Designing a minibinder against a GCN5-related N-acetyltransferase

The target is a GCN5-related N-acetyltransferase from Alphaproteobacteria, possibly just one domain of it. The site spans several helices and adjoining loops, mixing arginines with aromatic and aliphatic side chains.

Target sequence: MLVQRWFALTRGMLPALAARHRWPIRFDHCFMRVCLDHAFGRPWRTVVGAPAIRNMTGAELLAAVAVAERIAANPEILPALNRESLRLRRQ

Starting binder, 69 residues: DVVEKLVEQALEKYDGLDTDDEVEQAASEVVQKYSDKEGIPSWDEKEELFDEVERRLREIVRERRRRRR

Folding the sequences together gives this model.
């Protein structure tokens, strides 16, 4: 189930990797921001209304999960994806 | 108002906010601690609060750098 997988990644696997890989972020809301921003290519609230889990289409959730899966498989990419997420939000 | 309180807590708790990563880490930590204490369940609400705290904290750090130069 995509929803179950989303929470398993953002609340379980990615936080567990954070200390080992000395990431600048370690909390669920940070990983969710990064994955959603990259899935959409822009701050996610410009695409879907909050709460995102209720308002995303299946295709949108699939894309976000794919980003999270990629980070879990390649932990070294997280710092760059995080910086890009913040860059998208800065003025 | 909560944003200002959390920004002040971050500035008090973390002396060396010199990099964007340090600012982000401090913001995420104070937001998470606040949400744990207040029982805020939604990651959407935590993310919104983080965005405001990080932005404000970064502005303060940048302003401090300008004044020292």
């Amino acid at each position: 189930m995509l929803v179950q997988r989303w929470f398993a990644l953002t609340r379980g696997m990615l936080p567990a990797l954070a200390a080992r890989h000395r990431w600048p972020i370690r909390f669920d809301h940070c990983f969710m921001r990064v994955c959603l921003d990259h899935a959409f290519g822009r701050p996610w609230r410009t695409v879907v209304g909050a709460p995102a889990i209720r308002n995303m289409t299946g295709a949108e959730l699939l894309a976000a999960v794919a980003v999270a899966e990629r980070i879990a498989a390649n932990p070294e990419i997280l710092p760059a994806l995080n910086r890009e997420s913040l860059r998208l939000r800065r003025q | 108002d909560v944003v200002e309180k959390l920004v002040e807590q971050a500035l008090e708790k973390y002396d060396g906010l010199d990099t964007d990563d340090e600012v982000e880490q401090a913001a995420s930590e104070v937001v998470q601690k606040y949400s744990d204490k207040e029982g805020i369940p939604s990651w959407d609400e935590k993310e919104e609060l983080f965005d405001e705290v990080e932005r404000r904290l970064r502005e303060i750090v940048r302003e401090r750098r300008r004044r020292r130069r």

The binder meets the site with its second and third helices. Every structure and binding verdict here comes from computation, not measurement. Each candidate is built from and compared with the best design so far, called the reference.

Candidate 1 makes two swaps in helix 3, D44T and E54K. Binder D44 rests on target A50 and P51 and makes backbone-mediated hydrogen bonds with R45 and A52, while binder E54 pairs with target R90. What the swaps produce is far weaker predicted binding. No reliable pose emerges. Lysine facing arginine may be repulsive, but either swap could be responsible.

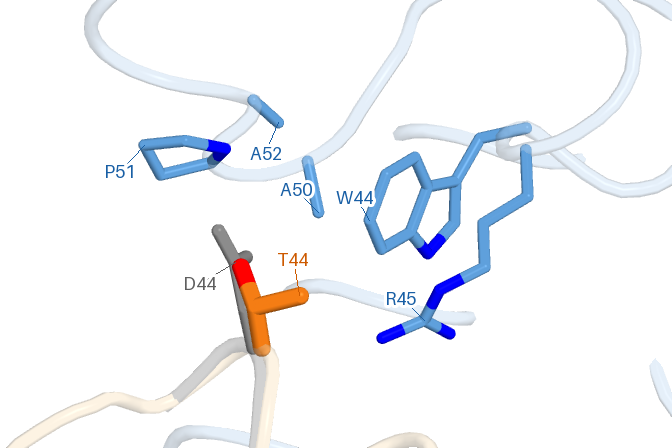
D44T laid onto the earlier design's pose by target W44, R45, A50, P51 and A52, with the old side chain gray, the new orange and target residues blue. Throughout, dashed lines are the polar contacts of just the one model drawn; a bond that most other predictions lack is treated as absent in the text.

Candidate 2 tries E24N in helix 2 and F50Q in helix 3. E24 touches target I25 and L86, pairs with R33 and hydrogen-bonds to N82; binder F50 lies against target H29, R33 and L86. Bottom line: improved predicted binding, and a new reference. N24 keeps target N82 and L86, Q50 hydrogen-bonds to target H29, and binder E54 picks up target R33. Amides may suit this partly polar patch, though neither swap can be credited alone.

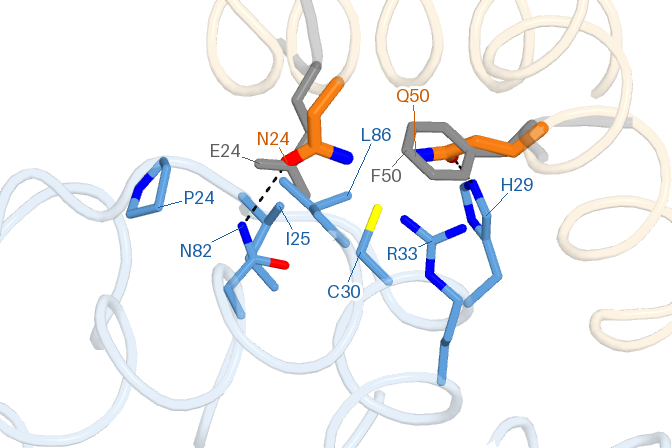
E24N and F50Q near target H29, R33, N82 and L86.

Candidate 3 combines K46N and E47A in helix 3. K46 pairs with target D28 and touches H29, while E47 bridges target R45 and R89 and contacts R33 and W44. This is likely a large setback. The binder cannot be placed with confidence, plausibly because both swaps remove complementary charges.

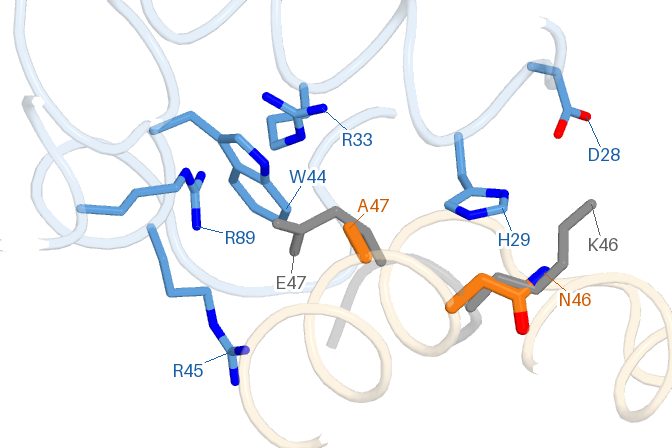
K46N and E47A near target D28, H29, R45 and R89.

Candidate 4 brings Q25E and S28N to helix 2, where the old residues touch target P24 and F27, respectively. Should the binder carry both, its affinity is expected to fall. N28 reaches target F27, C30 and the P24 backbone, but E25 has no lasting contact. The added contacts apparently do not compensate.

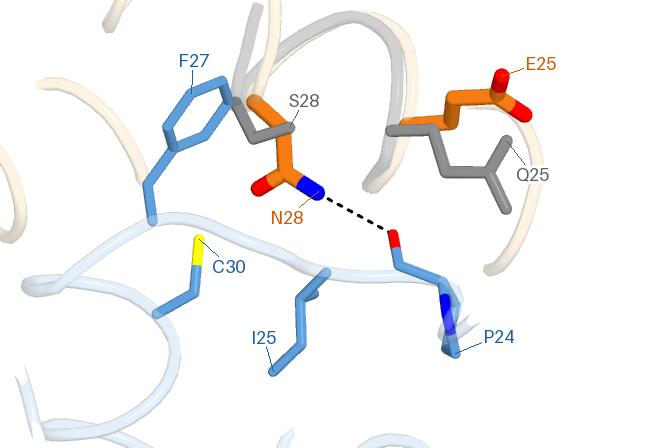
Q25E and S28N near target P24, I25, F27 and C30.

Candidate 5 is E29Q with Q32G. Both old residues lean on target F27 from helix 2, and E29 also pairs with target R26. This variant is one to drop, as it is predicted to bind worse. Q29 hydrogen-bonds to target R26, but G32 only grazes F27, and binder S28 loses that ring too. Uncovering the ring may be the cost, and glycine also tends to destabilize helices.

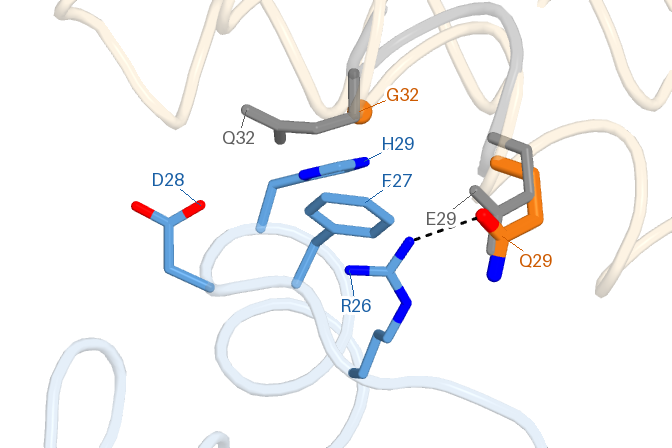
E29Q and Q32G near target R26, F27 and H29.

Candidate 6 carries E47D and E48Y. E47 bridges target R45 and R89, and its neighbor E48 rests against R45. Modelled binding after these swaps remains comparable, so the reference stays. The shorter D47 keeps target W44 and R45 but loses R33 and R89, while Y48 just brushes R45. An acid with fewer partners seems sufficient.

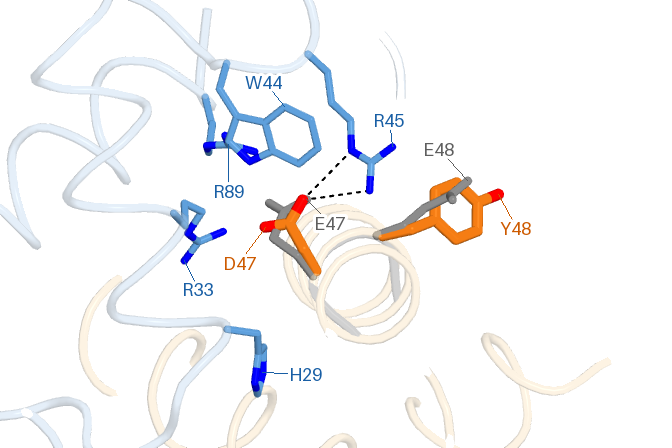
E47D and E48Y near target R33, W44, R45 and R89.

Candidate 7 puts D20G and V31Y in helix 2. D20 forms a salt bridge with target R90, and V31 scarcely reaches target H29. The predicted result is much weaker binding. There is no dependable pose to inspect, so a lost charge pair and crowding by tyrosine are only possibilities.

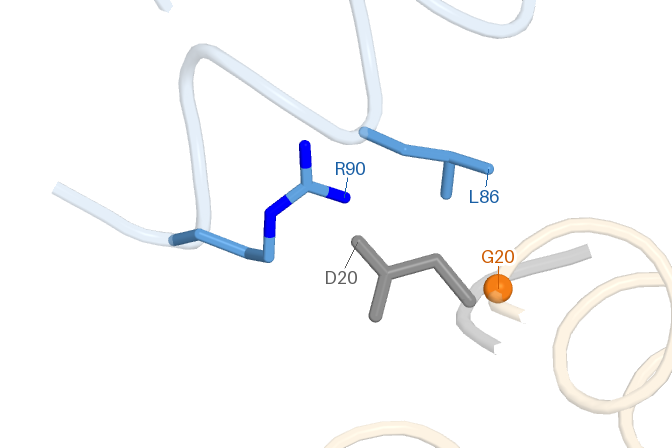
D20G near target L86 and R90.

Candidate 8 pairs D20G with E47F, replacing the acid that faces target R90 and the one between target R45 and R89. The bottom line is poorer computed binding. G20 makes no stable contact, and F47 lies against target R33, W44 and R89 without salt bridges. Packing seems a poor substitute for charge. Since G20 still allows a pose here, V31Y probably contributes to the previous result.

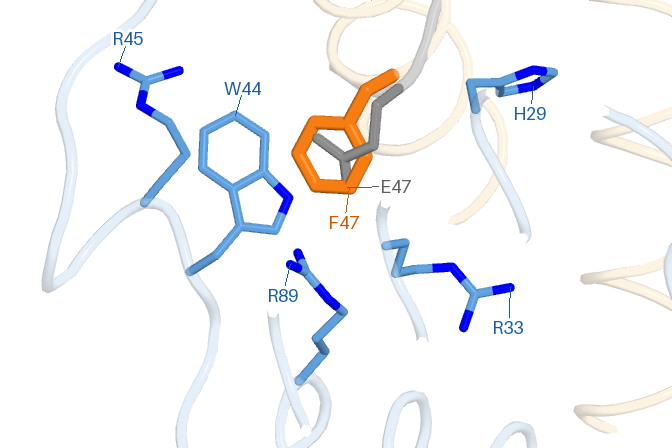
E47F near target R33, W44, R45 and R89.

Candidate 9 uses D20I and E29I, replacing the partners of target R90 and R26. This is likely a wash. I20 sits against target L86 and R90, while I29 skims target F27. Neither salt bridge looks essential, perhaps because isoleucine at 20 offers packing that glycine cannot.

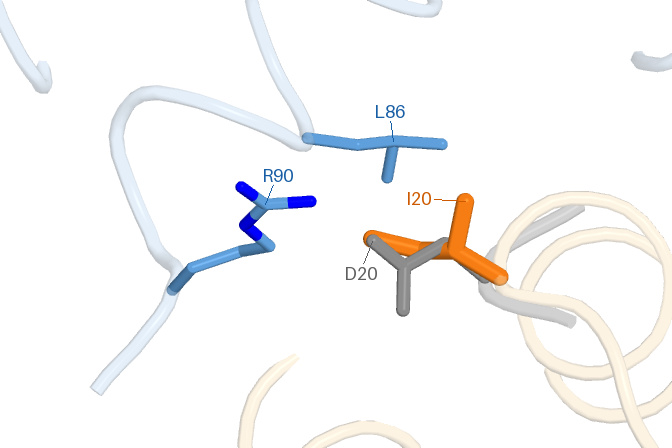
D20I near target L86 and R90.

Candidate 10 introduces N24Y and V31N. N24 hydrogen-bonds to target N82 and touches L86, while V31 is at the edge of contact with target H29. With both swaps, affinity is expected to fall sharply. No convincing complex forms. Tyrosine may be too large for position 24, although changing V31 could also disturb the binder's fold.

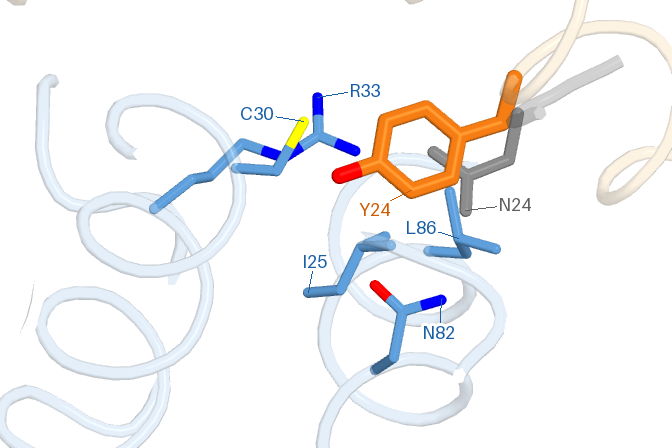
N24Y near target I25, C30, N82 and L86.

Candidate 11 has E29M and D51E. E29 contacts target R26 and F27, and D51 in helix 3 pairs with target R89. For this variant the prediction is no gain, no loss. M29 keeps target F27, and E51 retains its salt bridge while packing along R89. The charge at binder position 29 again looks dispensable.

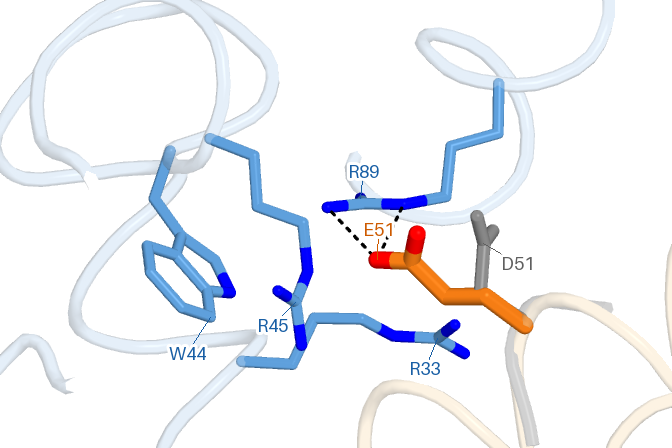
D51E near target R33, W44, R45 and R89.

Candidate 12 tests Q25L and E29R, where Q25 rests on target P24 and E29 meets target R26 and F27. Modelled binding deteriorates after these swaps. L25 hardly reaches target P24, and R29 hardly reaches F27. Since neutral residues can be tolerated at 29, repulsion from target R26 may matter, as may losing the polar side chain at 25.

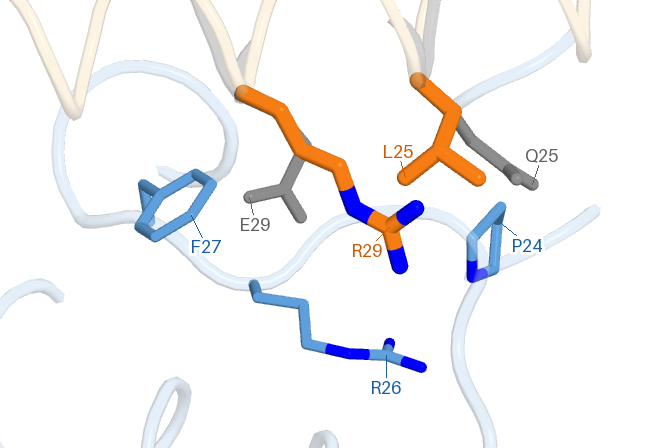
Q25L and E29R near target P24, R26 and F27.

Candidate 13 makes N24F and Q32H. N24 contacts target N82 and L86, and Q32 lies on target F27. What this pair produces is far weaker predicted binding. H32 keeps its contact, and F24 touches target I25, C30, N82 and L86 but forms no hydrogen bond. Position 24 may need a small polar group more than extra contact area.

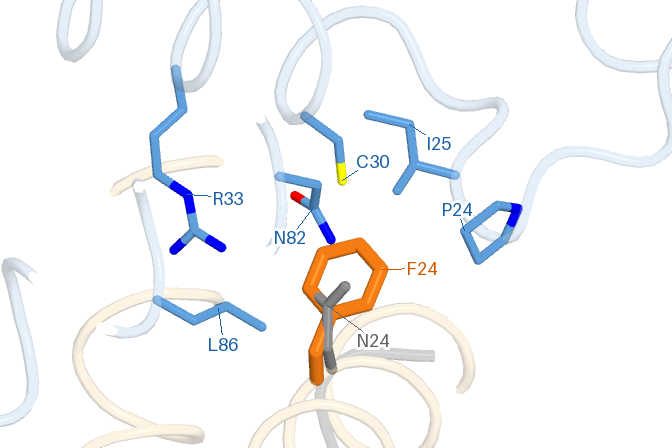
N24F near target I25, C30, N82 and L86.

Candidate 14 lengthens two acids with D21E and D44E. D21 in helix 2 pairs with target R83 in the reference, and D44 sits by target R45, A50, P51 and A52. Bottom line: better predicted binding, so this becomes the reference. E21 adds packing against target R83, and E44 keeps its hydrogen bonds while contacting target W44 and A52. The extra reach may improve the fit at either position.

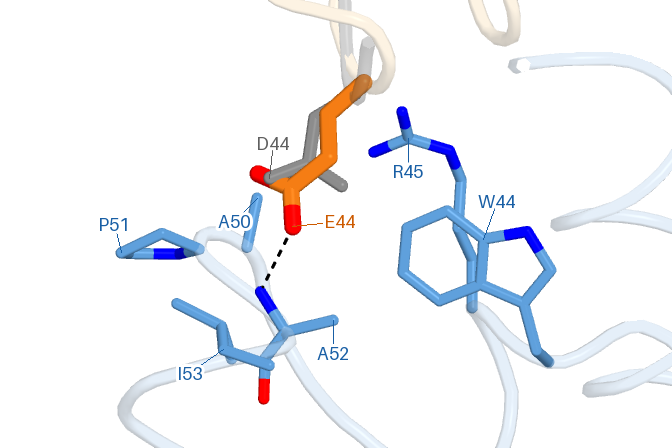
D44E near target W44, R45, P51 and A52.

Candidate 15 changes helix 2 with V23I and Q25T. V23 has no regular target contact, while Q25 touches target P24 and hydrogen-bonds to its backbone. This is likely an improvement, and both swaps carry forward. T25 keeps the hydrogen bond, I23 stays off the target, and binder E21 shifts from target R83 to P24. The contacts do not clearly explain the gain.

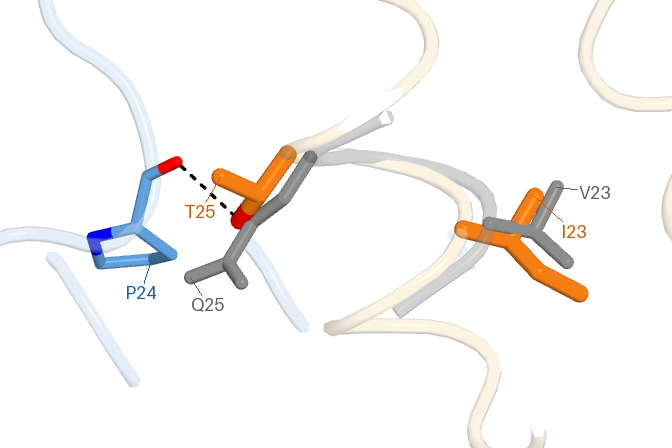
V23I and Q25T shown with target P24.

Candidate 16 combines N24V and E47M. N24 hydrogen-bonds to target N82, and E47 now pairs with target R33, R45 and R89. Should the binder carry these, its predicted affinity drops steeply. V24 keeps only target L86, while M47 lies against target H29, M32, R33 and W44. Losing the hydrogen bond and salt bridges together probably outweighs the nonpolar contact.

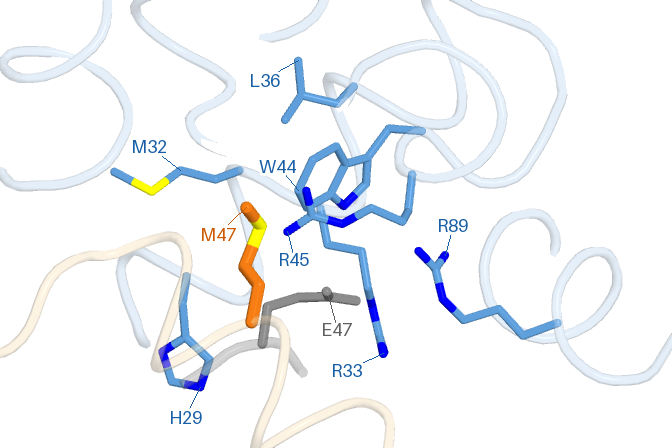
E47M near target H29, M32, R33, W44, R45 and R89.

Candidate 17 tries E22Q and E47D. E22 in helix 2 has no consistent target partner, while E47 sits among the target arginines. The variant shows neither gain nor loss in predicted binding. Q22 stays off the interface, and D47 pairs with target R33 and hydrogen-bonds to W44. Again, charge seems to matter more than length at 47.

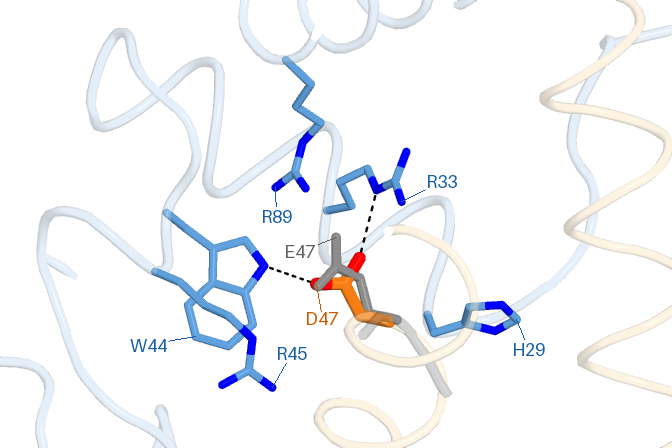
E47D near target R33, W44, R45 and R89.

Candidate 18 carries D20E and E21K. D20 pairs with target R90, and E21 rests on target P24. Computed binding remains comparable, and the reference stands. E20 keeps the salt bridge and adds target L86, while K21 still touches target P24. That contact presumably depends little on charge.

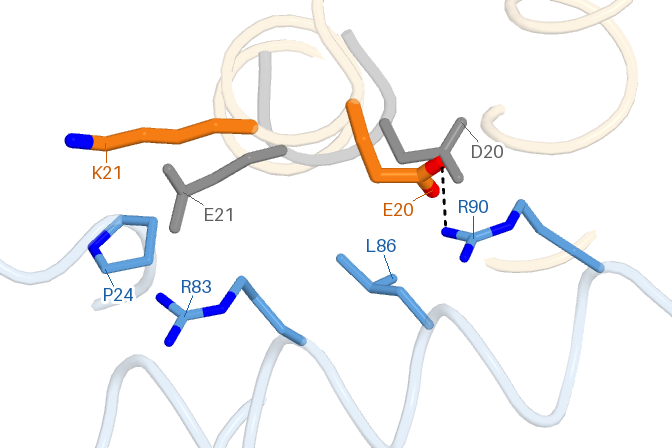
D20E and E21K near target P24, R83, L86 and R90.

The best design overall is candidate 15, which carries D21E, V23I, E24N, Q25T, D44E and F50Q. It is predicted to bind far better than the start, with a confidently modelled interface.

Final sequence: DVVEKLVEQALEKYDGLDTDEEINTAASEVVQKYSDKEGIPSWEEKEELQDEVERRLREIVRERRRRRR

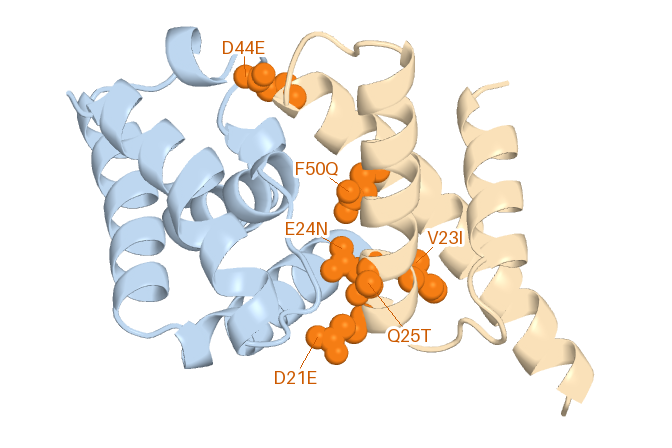
The final complex, with the target pale blue, the binder pale orange and side chains that differ from the start as orange spheres.

For this target, the predictions favor an acidic face on helix 3, with binder positions 47, 48, 51 and 54 meeting target R33, R45 and R89. Either acid serves at 47, whereas every candidate with a nonpolar residue there fares worse. The best design also has E44 against the target loop around P51, Q50 bonded to target H29 and K46 paired with target D28. Binder W43 sits against target M32, L36 and W44, though no swap tests it.

On helix 2, the predictions favor a small amide at 24 for target N82, a neutral hydrogen-bond donor at 25 for the target P24 backbone, and side chains at 28 and 32 that cover target F27. Binder positions 20, 21 and 29 are more forgiving. The things to avoid appear to be aromatics or valine at 24, glycine at 20 or 32, positive charge at 29 or 54, and tyrosine or asparagine at 31. Because the swaps all come in pairs, each of these single-position preferences is an inference.